Shaping a minibinder against asparaginase

A tyrosine sits on a strand of asparaginase, the target of this design, beside a turn rich in charged residues. Nearby loops present isoleucines, a proline and a phenylalanine, and a helical minibinder of 91 residues is modelled across this surface. All structures here are computed, and the effects on binding are inferred from those models without any measurement.

Target sequence: MAIRIFTTGGTFDKEYDEIKGRLFFKHTQVPEMLRLGRSRLKIKMSSLMMVDSLEMTQAHRETIIRHCQKTQEERILIIHGTDTMAKTAQVLGKRIRNKTIVLTGAIIPYKFGSSDGLFNLGSSLAFVQTLPHGVYISMNGKWFVWHNVKKNKQTGEFEKIR

Starting binder sequence: SKKERRKANRKQARKFKKELKKLLKQYDKALRKGNKKLAKKIKQQAKKVNKRALDYFLEVAKTDPYFGWSLFEDIYRWMQGEIERIEKENQ

At the start, binder helix 2 lies against the target's Y16, E18, I19 and F112, while helix 3 reaches from the target's R22 and L23 to the loop carrying I107, I108 and P109. Each design makes replacements in the reference, the best binder so far, and is compared with it.

W69I versus the reference: predicted weaker. The tryptophan in binder helix 3 touches the target's T11, L23, I107, I108, P109 and F112 and hydrogen-bonds to the backbone of I107. Isoleucine is also nonpolar, but it is smaller and has no side-chain donor, so it probably cannot span this patch. The variant cannot be placed reliably on the target.

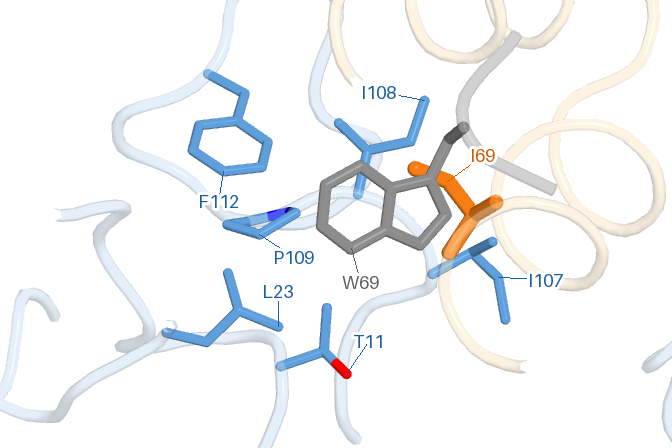
W69I beside the target's L23, I107, I108, P109 and F112, with the old side chain gray, the new one orange and target residues blue. These views use one predicted model apiece and draw its polar contacts as dashes; the text follows the consensus of the predictions, so the two can differ.

With Y56F+Y76S, predicted affinity improves greatly over the reference. Binder position 56, in helix 2, has no lasting target contact either way. In helix 3, Y76 lies against the target's R22 and L23 and hydrogen-bonds to the L23 backbone. Serine gives up R22, keeps L23 and adds a bond to the backbone of the target's G21, while binder K43 and K47 gain contact with the target's I19, and K47 with E18. A small hydroxyl side chain may let the helices settle closer, although the replacements are not tested separately. Both enter the reference.

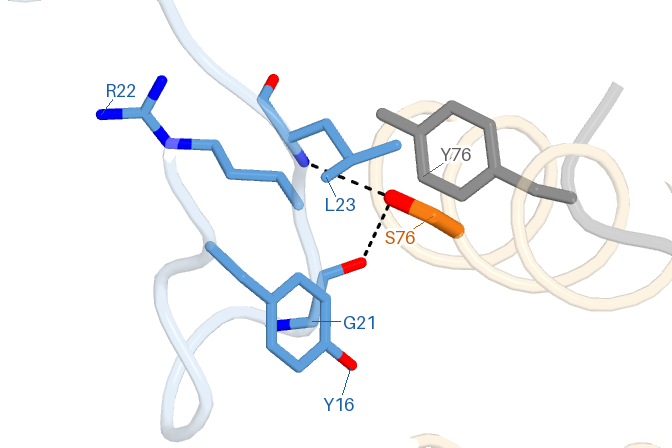
Y76S with the target's Y16, G21, R22 and L23.

P65L likely disfavors complex formation strongly. The proline, at the start of binder helix 3, only grazes the target's I107 and I108, yet with leucine no dependable binding arrangement emerges. So light a contact does not explain the loss; proline may matter for shaping the start of the helix.

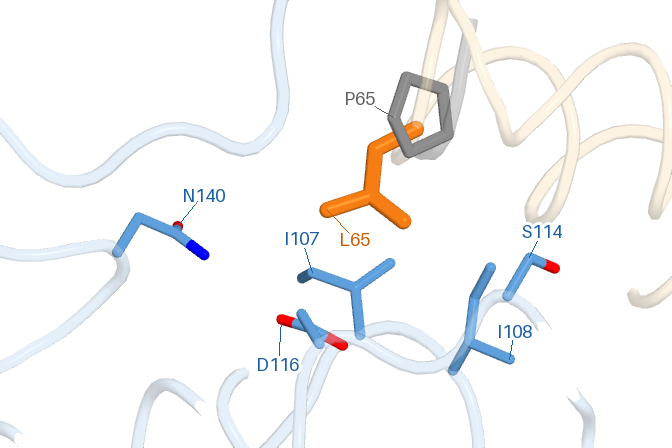
P65L near the target's I107, I108 and S114.

Once M79A+Q80W is made, the binder is expected to grip the target far more loosely than the reference does. In binder helix 3, alanine loses the methionine's contact with the target's G21. Tryptophan keeps the glutamine's contact with the target's R22 and adds packing and a backbone hydrogen bond at G21. Meanwhile, binder K43 and K47 lose their packing on the target's I19, and K47 shifts toward K20. The new contacts may come at the cost of the overall fit.

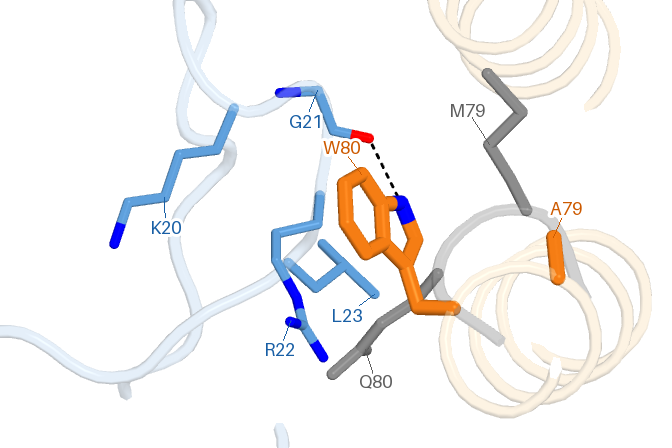
M79A+Q80W with the target's K20, G21, R22 and L23.

S76E is predicted to bind more weakly than the reference. Glutamate keeps the hydrogen bond to the target's L23 backbone and touches R22, but loses the bond to G21. Binder K43 and K47 again lose their packing on the target's I19. Like the original tyrosine, glutamate may be too long for a place where serine fits close to the target's backbone.

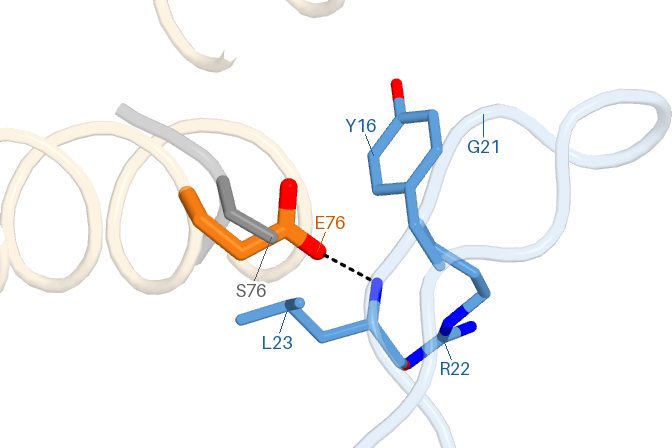
S76E with the target's G21, R22 and L23.

With N50F, computed affinity falls far below that of the reference. The asparagine in binder helix 2 nestles against the target's Y16 and E18, hydrogen-bonding to the former and to the backbone of the latter. A bulky phenyl ring cannot supply these bonds, which may be why the variant finds no convincing placement.

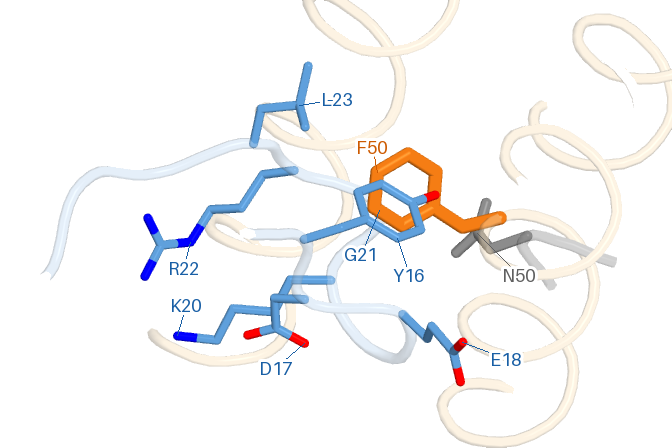
N50F, laid onto the earlier design's pose, with the target's Y16, E18 and G21.

I83R likely favors complex formation. Both side chains, late in binder helix 3, rest against the target's K20, and arginine brings a positive charge near that lysine. The contacts therefore do not explain the gain, though a long polar side chain may suit this edge of the interface. I83R is carried forward.

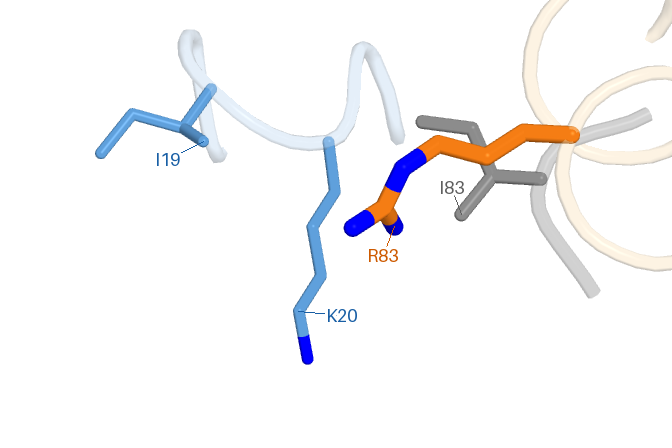
I83R beside the target's I19 and K20.

When W69I is made in this reference, the modelled grip becomes much looser. Tryptophan here covers the target's L23, I108, P109 and F112, whereas isoleucine keeps P109 and F112 and picks up I107. Binder F72 gains contact with the target's L23 and F112, but binder Y66 loses the target's I107. The neighbors seem unable to make up for the missing indole ring.

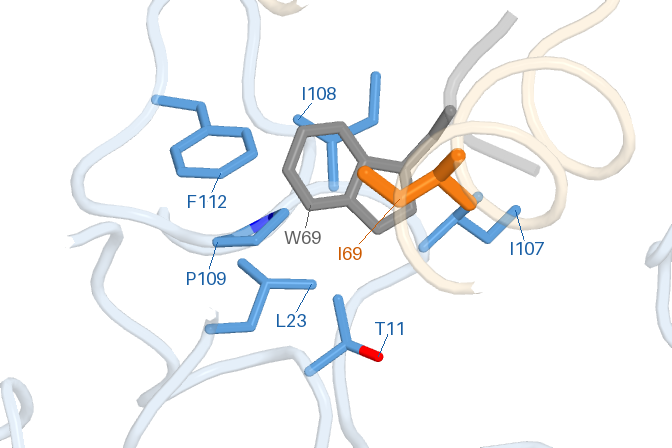
W69I with the target's L23, I107, I108, P109 and F112.

A13L versus the reference: weaker in the prediction. Neither residue at this position in binder helix 1 keeps contact with the target, yet binder S76 loses its hydrogen bonds to the target's G21 and L23 backbone. The larger side chain may act indirectly, by altering how the helices fit together.

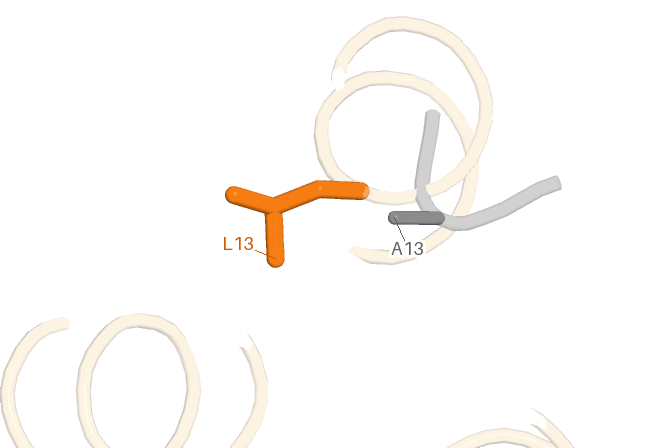
A13L, with no target residue close enough to be drawn.

For N50G+Y66I, predicted affinity is greatly diminished. Glycine removes the binder side chain that meets the target's Y16 and E18, and it tends to destabilize helices. Isoleucine replaces a ring in helix 3 that lies against the target's I107, K151, T155 and G156. The model yields no trustworthy complex, and either replacement could be responsible.

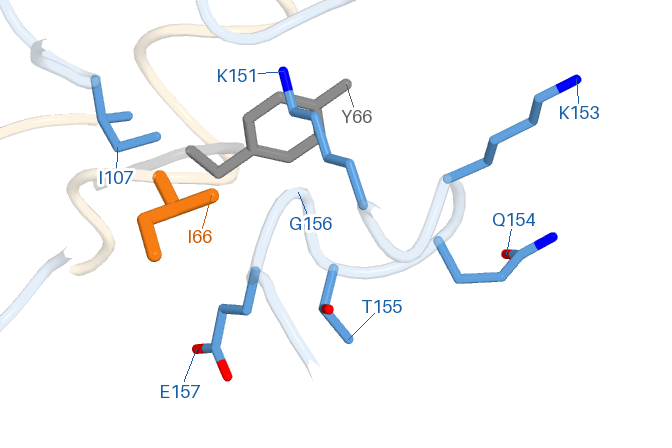
Y66I with the target's I107, K151, T155 and G156.

L58T+P65K likely disfavors complex formation. In binder helix 2, the shorter, more polar threonine loses the leucine's contact with the target's F112. Lysine touches the target's I108 and hydrogen-bonds to the S114 backbone, while binder E73 loses its salt bridge to the target's K14. Position 65 can thus accept another residue and still dock, but the added contacts do not appear to offset the losses.

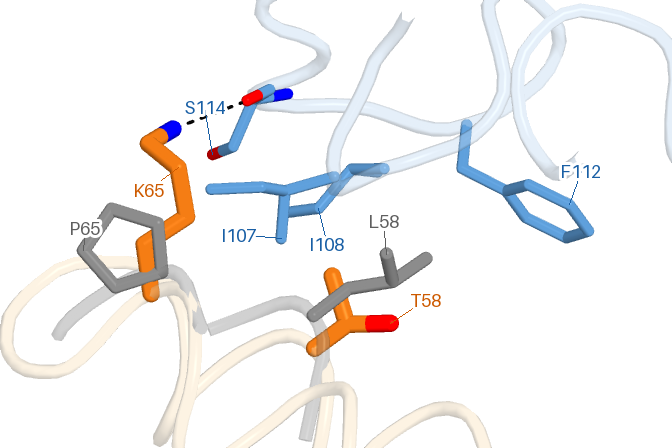
L58T+P65K with the target's I107, I108, F112 and S114.

Once F72L is made, the binder is predicted to hold the target far more loosely. Leucine in binder helix 3 still touches the target's Y16, as phenylalanine does. However, binder S76 loses its hydrogen bonds to the target's G21 and L23 backbone, and binder E73 comes near the like-charged D83 of the target. The aromatic ring may help set the helix in position.

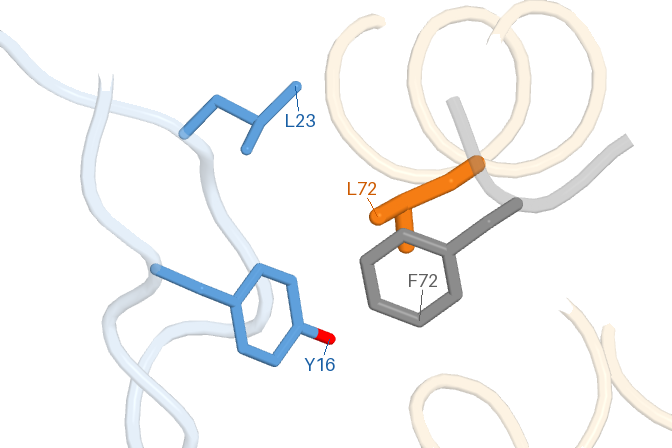
F72L with the target's Y16 and L23.

K33S+K43E versus the reference: predicted stronger. Binder position 33, in helix 1, stays clear of the target, and position 43, in helix 2, touches the target's I19 before and after. The contacts offer no explanation, although reducing the positive charge of this lysine-rich binder may help. Both replacements join the reference, with their separate effects unknown.

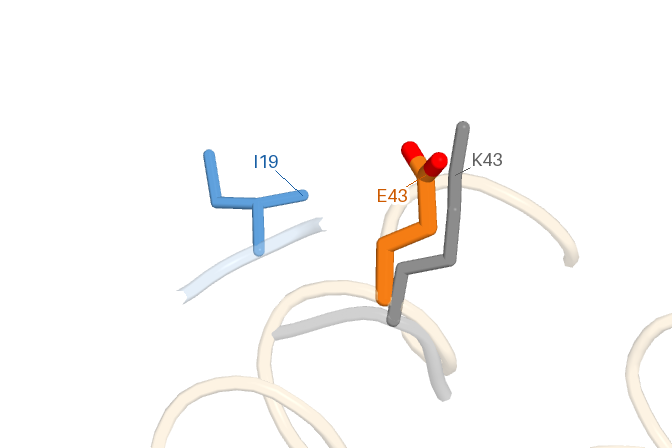
K43E beside the target's I19.

With L31K, modelled affinity drops sharply from the reference. This position in binder helix 1 has no persistent target contact with either residue. Binder N50 and R83 gain hydrogen bonds to the target, but binder M79 and Q80 lose the target's G21 and R22, respectively. Putting a charge in place of leucine may disturb the binder's own packing.

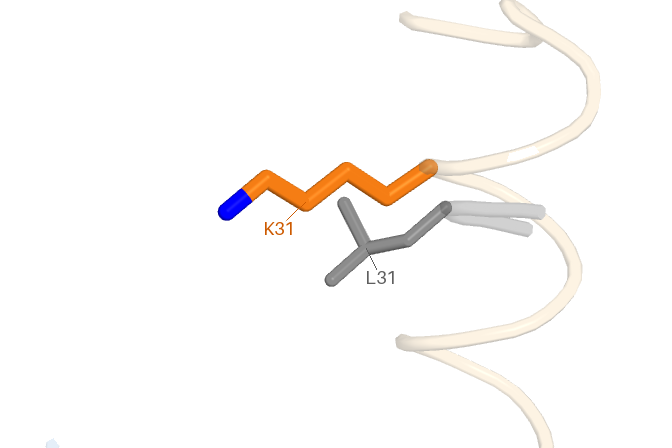
L31K, with no target residue near enough to be drawn.

F72L, made in the current reference, likely disfavors complex formation. Contact with the target's Y16 again survives, and binder S76 again loses its hydrogen bond to the target's G21 backbone. The expected penalty is smaller this time, but its recurrence suggests that the shape of phenylalanine matters as well as its hydrophobicity.

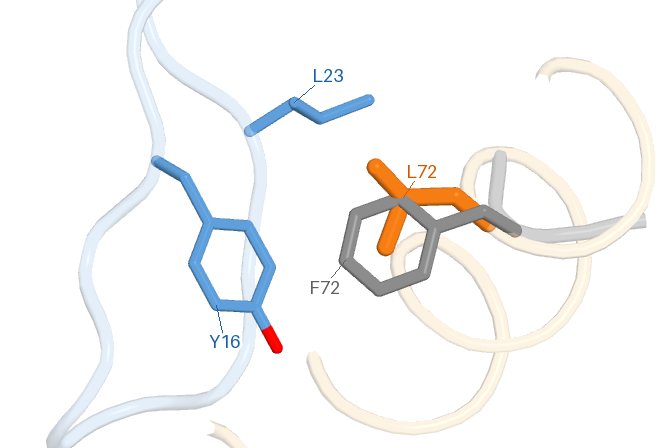
F72L beside the target's Y16 and L23.

Once N50L+L54V is made, the binder's grip is expected to slacken greatly. Leucine is close to asparagine in size but cannot make its hydrogen bond to the target's E18 backbone. Valine shortens the helix 2 side chain that bridges the target's Y16 and F112. Neither effect is isolated, but as with the other replacements of binder N50, no reliable complex is obtained.

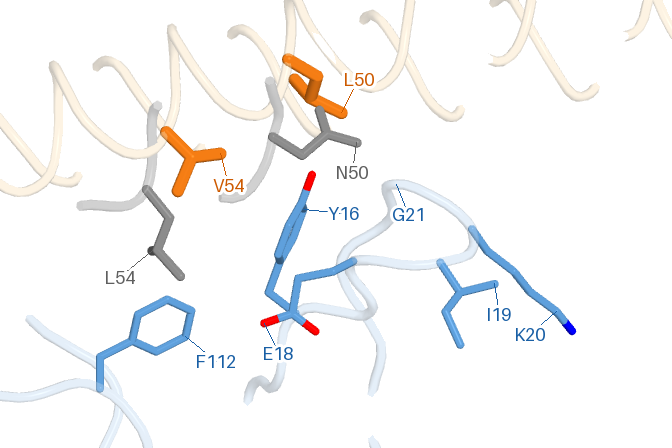
N50L+L54V with the target's Y16, E18 and F112.

L58H+E73D versus the reference: predicted much weaker. Histidine at binder position 58 touches the target's G113 instead of F112. In helix 3, aspartate preserves the glutamate's salt bridge to the target's K14 and adds contact with L23. Binder W69 loses the target's I108, and binder S76 loses its bonds to the target's backbone. A retained charge pair evidently does not guarantee the same fit, though either replacement may cause the shift.

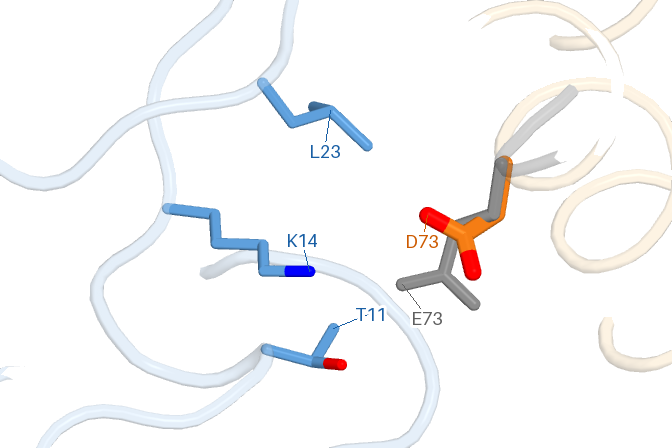
E73D with the target's T11, K14 and L23.

With K51Y+Y66E, predicted affinity is diminished relative to the reference. Tyrosine at position 51 in binder helix 2 touches the target's E18, as lysine does. Glutamate at position 66 forms a salt bridge with the target's K151, but loses T155 and approaches the target's negatively charged D83. Binder R77 also loses its salt bridge to the target's D52. The new ion pair may not repay these costs.

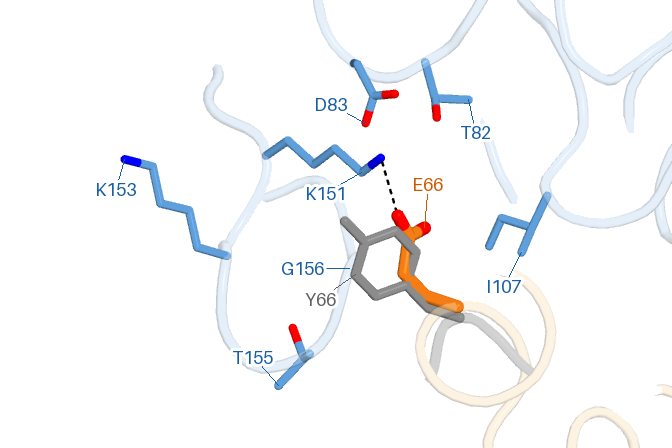
Y66E with the target's D83, I107, K151, T155 and G156.

The best design overall carries K33S+K43E+Y56F+Y76S+I83R. It is predicted to bind far more strongly than the starting binder, and its interface is modelled with confidence.

Final binder sequence: SKKERRKANRKQARKFKKELKKLLKQYDKALRSGNKKLAKKIEQQAKKVNKRALDFFLEVAKTDPYFGWSLFEDISRWMQGERERIEKENQ

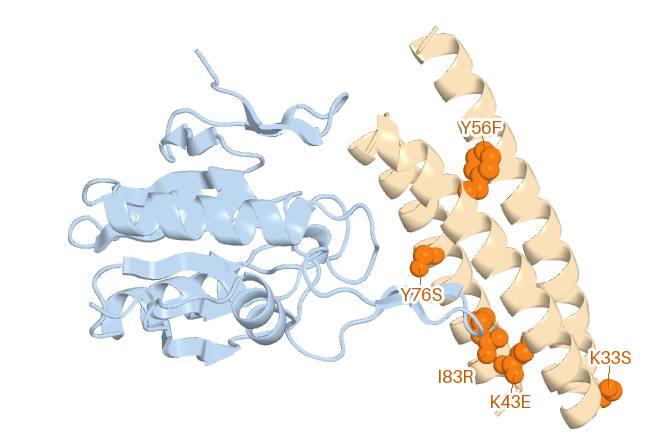
The whole final complex, with the target pale blue, the binder pale orange and side chains that differ from the start as orange spheres.

On this target, the predictions favor a large aromatic residue at binder position 69, covering the target's L23, I108, P109 and F112, and phenylalanine at 72 against the target's Y16. They favor asparagine at binder position 50 and serine at 76, compact polar side chains that hydrogen-bond to the target's backbone at E18 and at G21 and L23, respectively. Binder L54, L58, Y66 and M79 supply further packing, and binder E73 and R77 pair with the target's K14 and D52, although none of these is tested alone. At the edge, the models prefer arginine to isoleucine at binder position 83.

The predictions argue against shrinking the aromatic residues at binder positions 69 and 72, putting nonpolar groups at 50 or lengthening the side chain at 76. They also favor keeping binder P65, A13 and L31, which have little or no contact with the target but may hold the contacting side chains in place.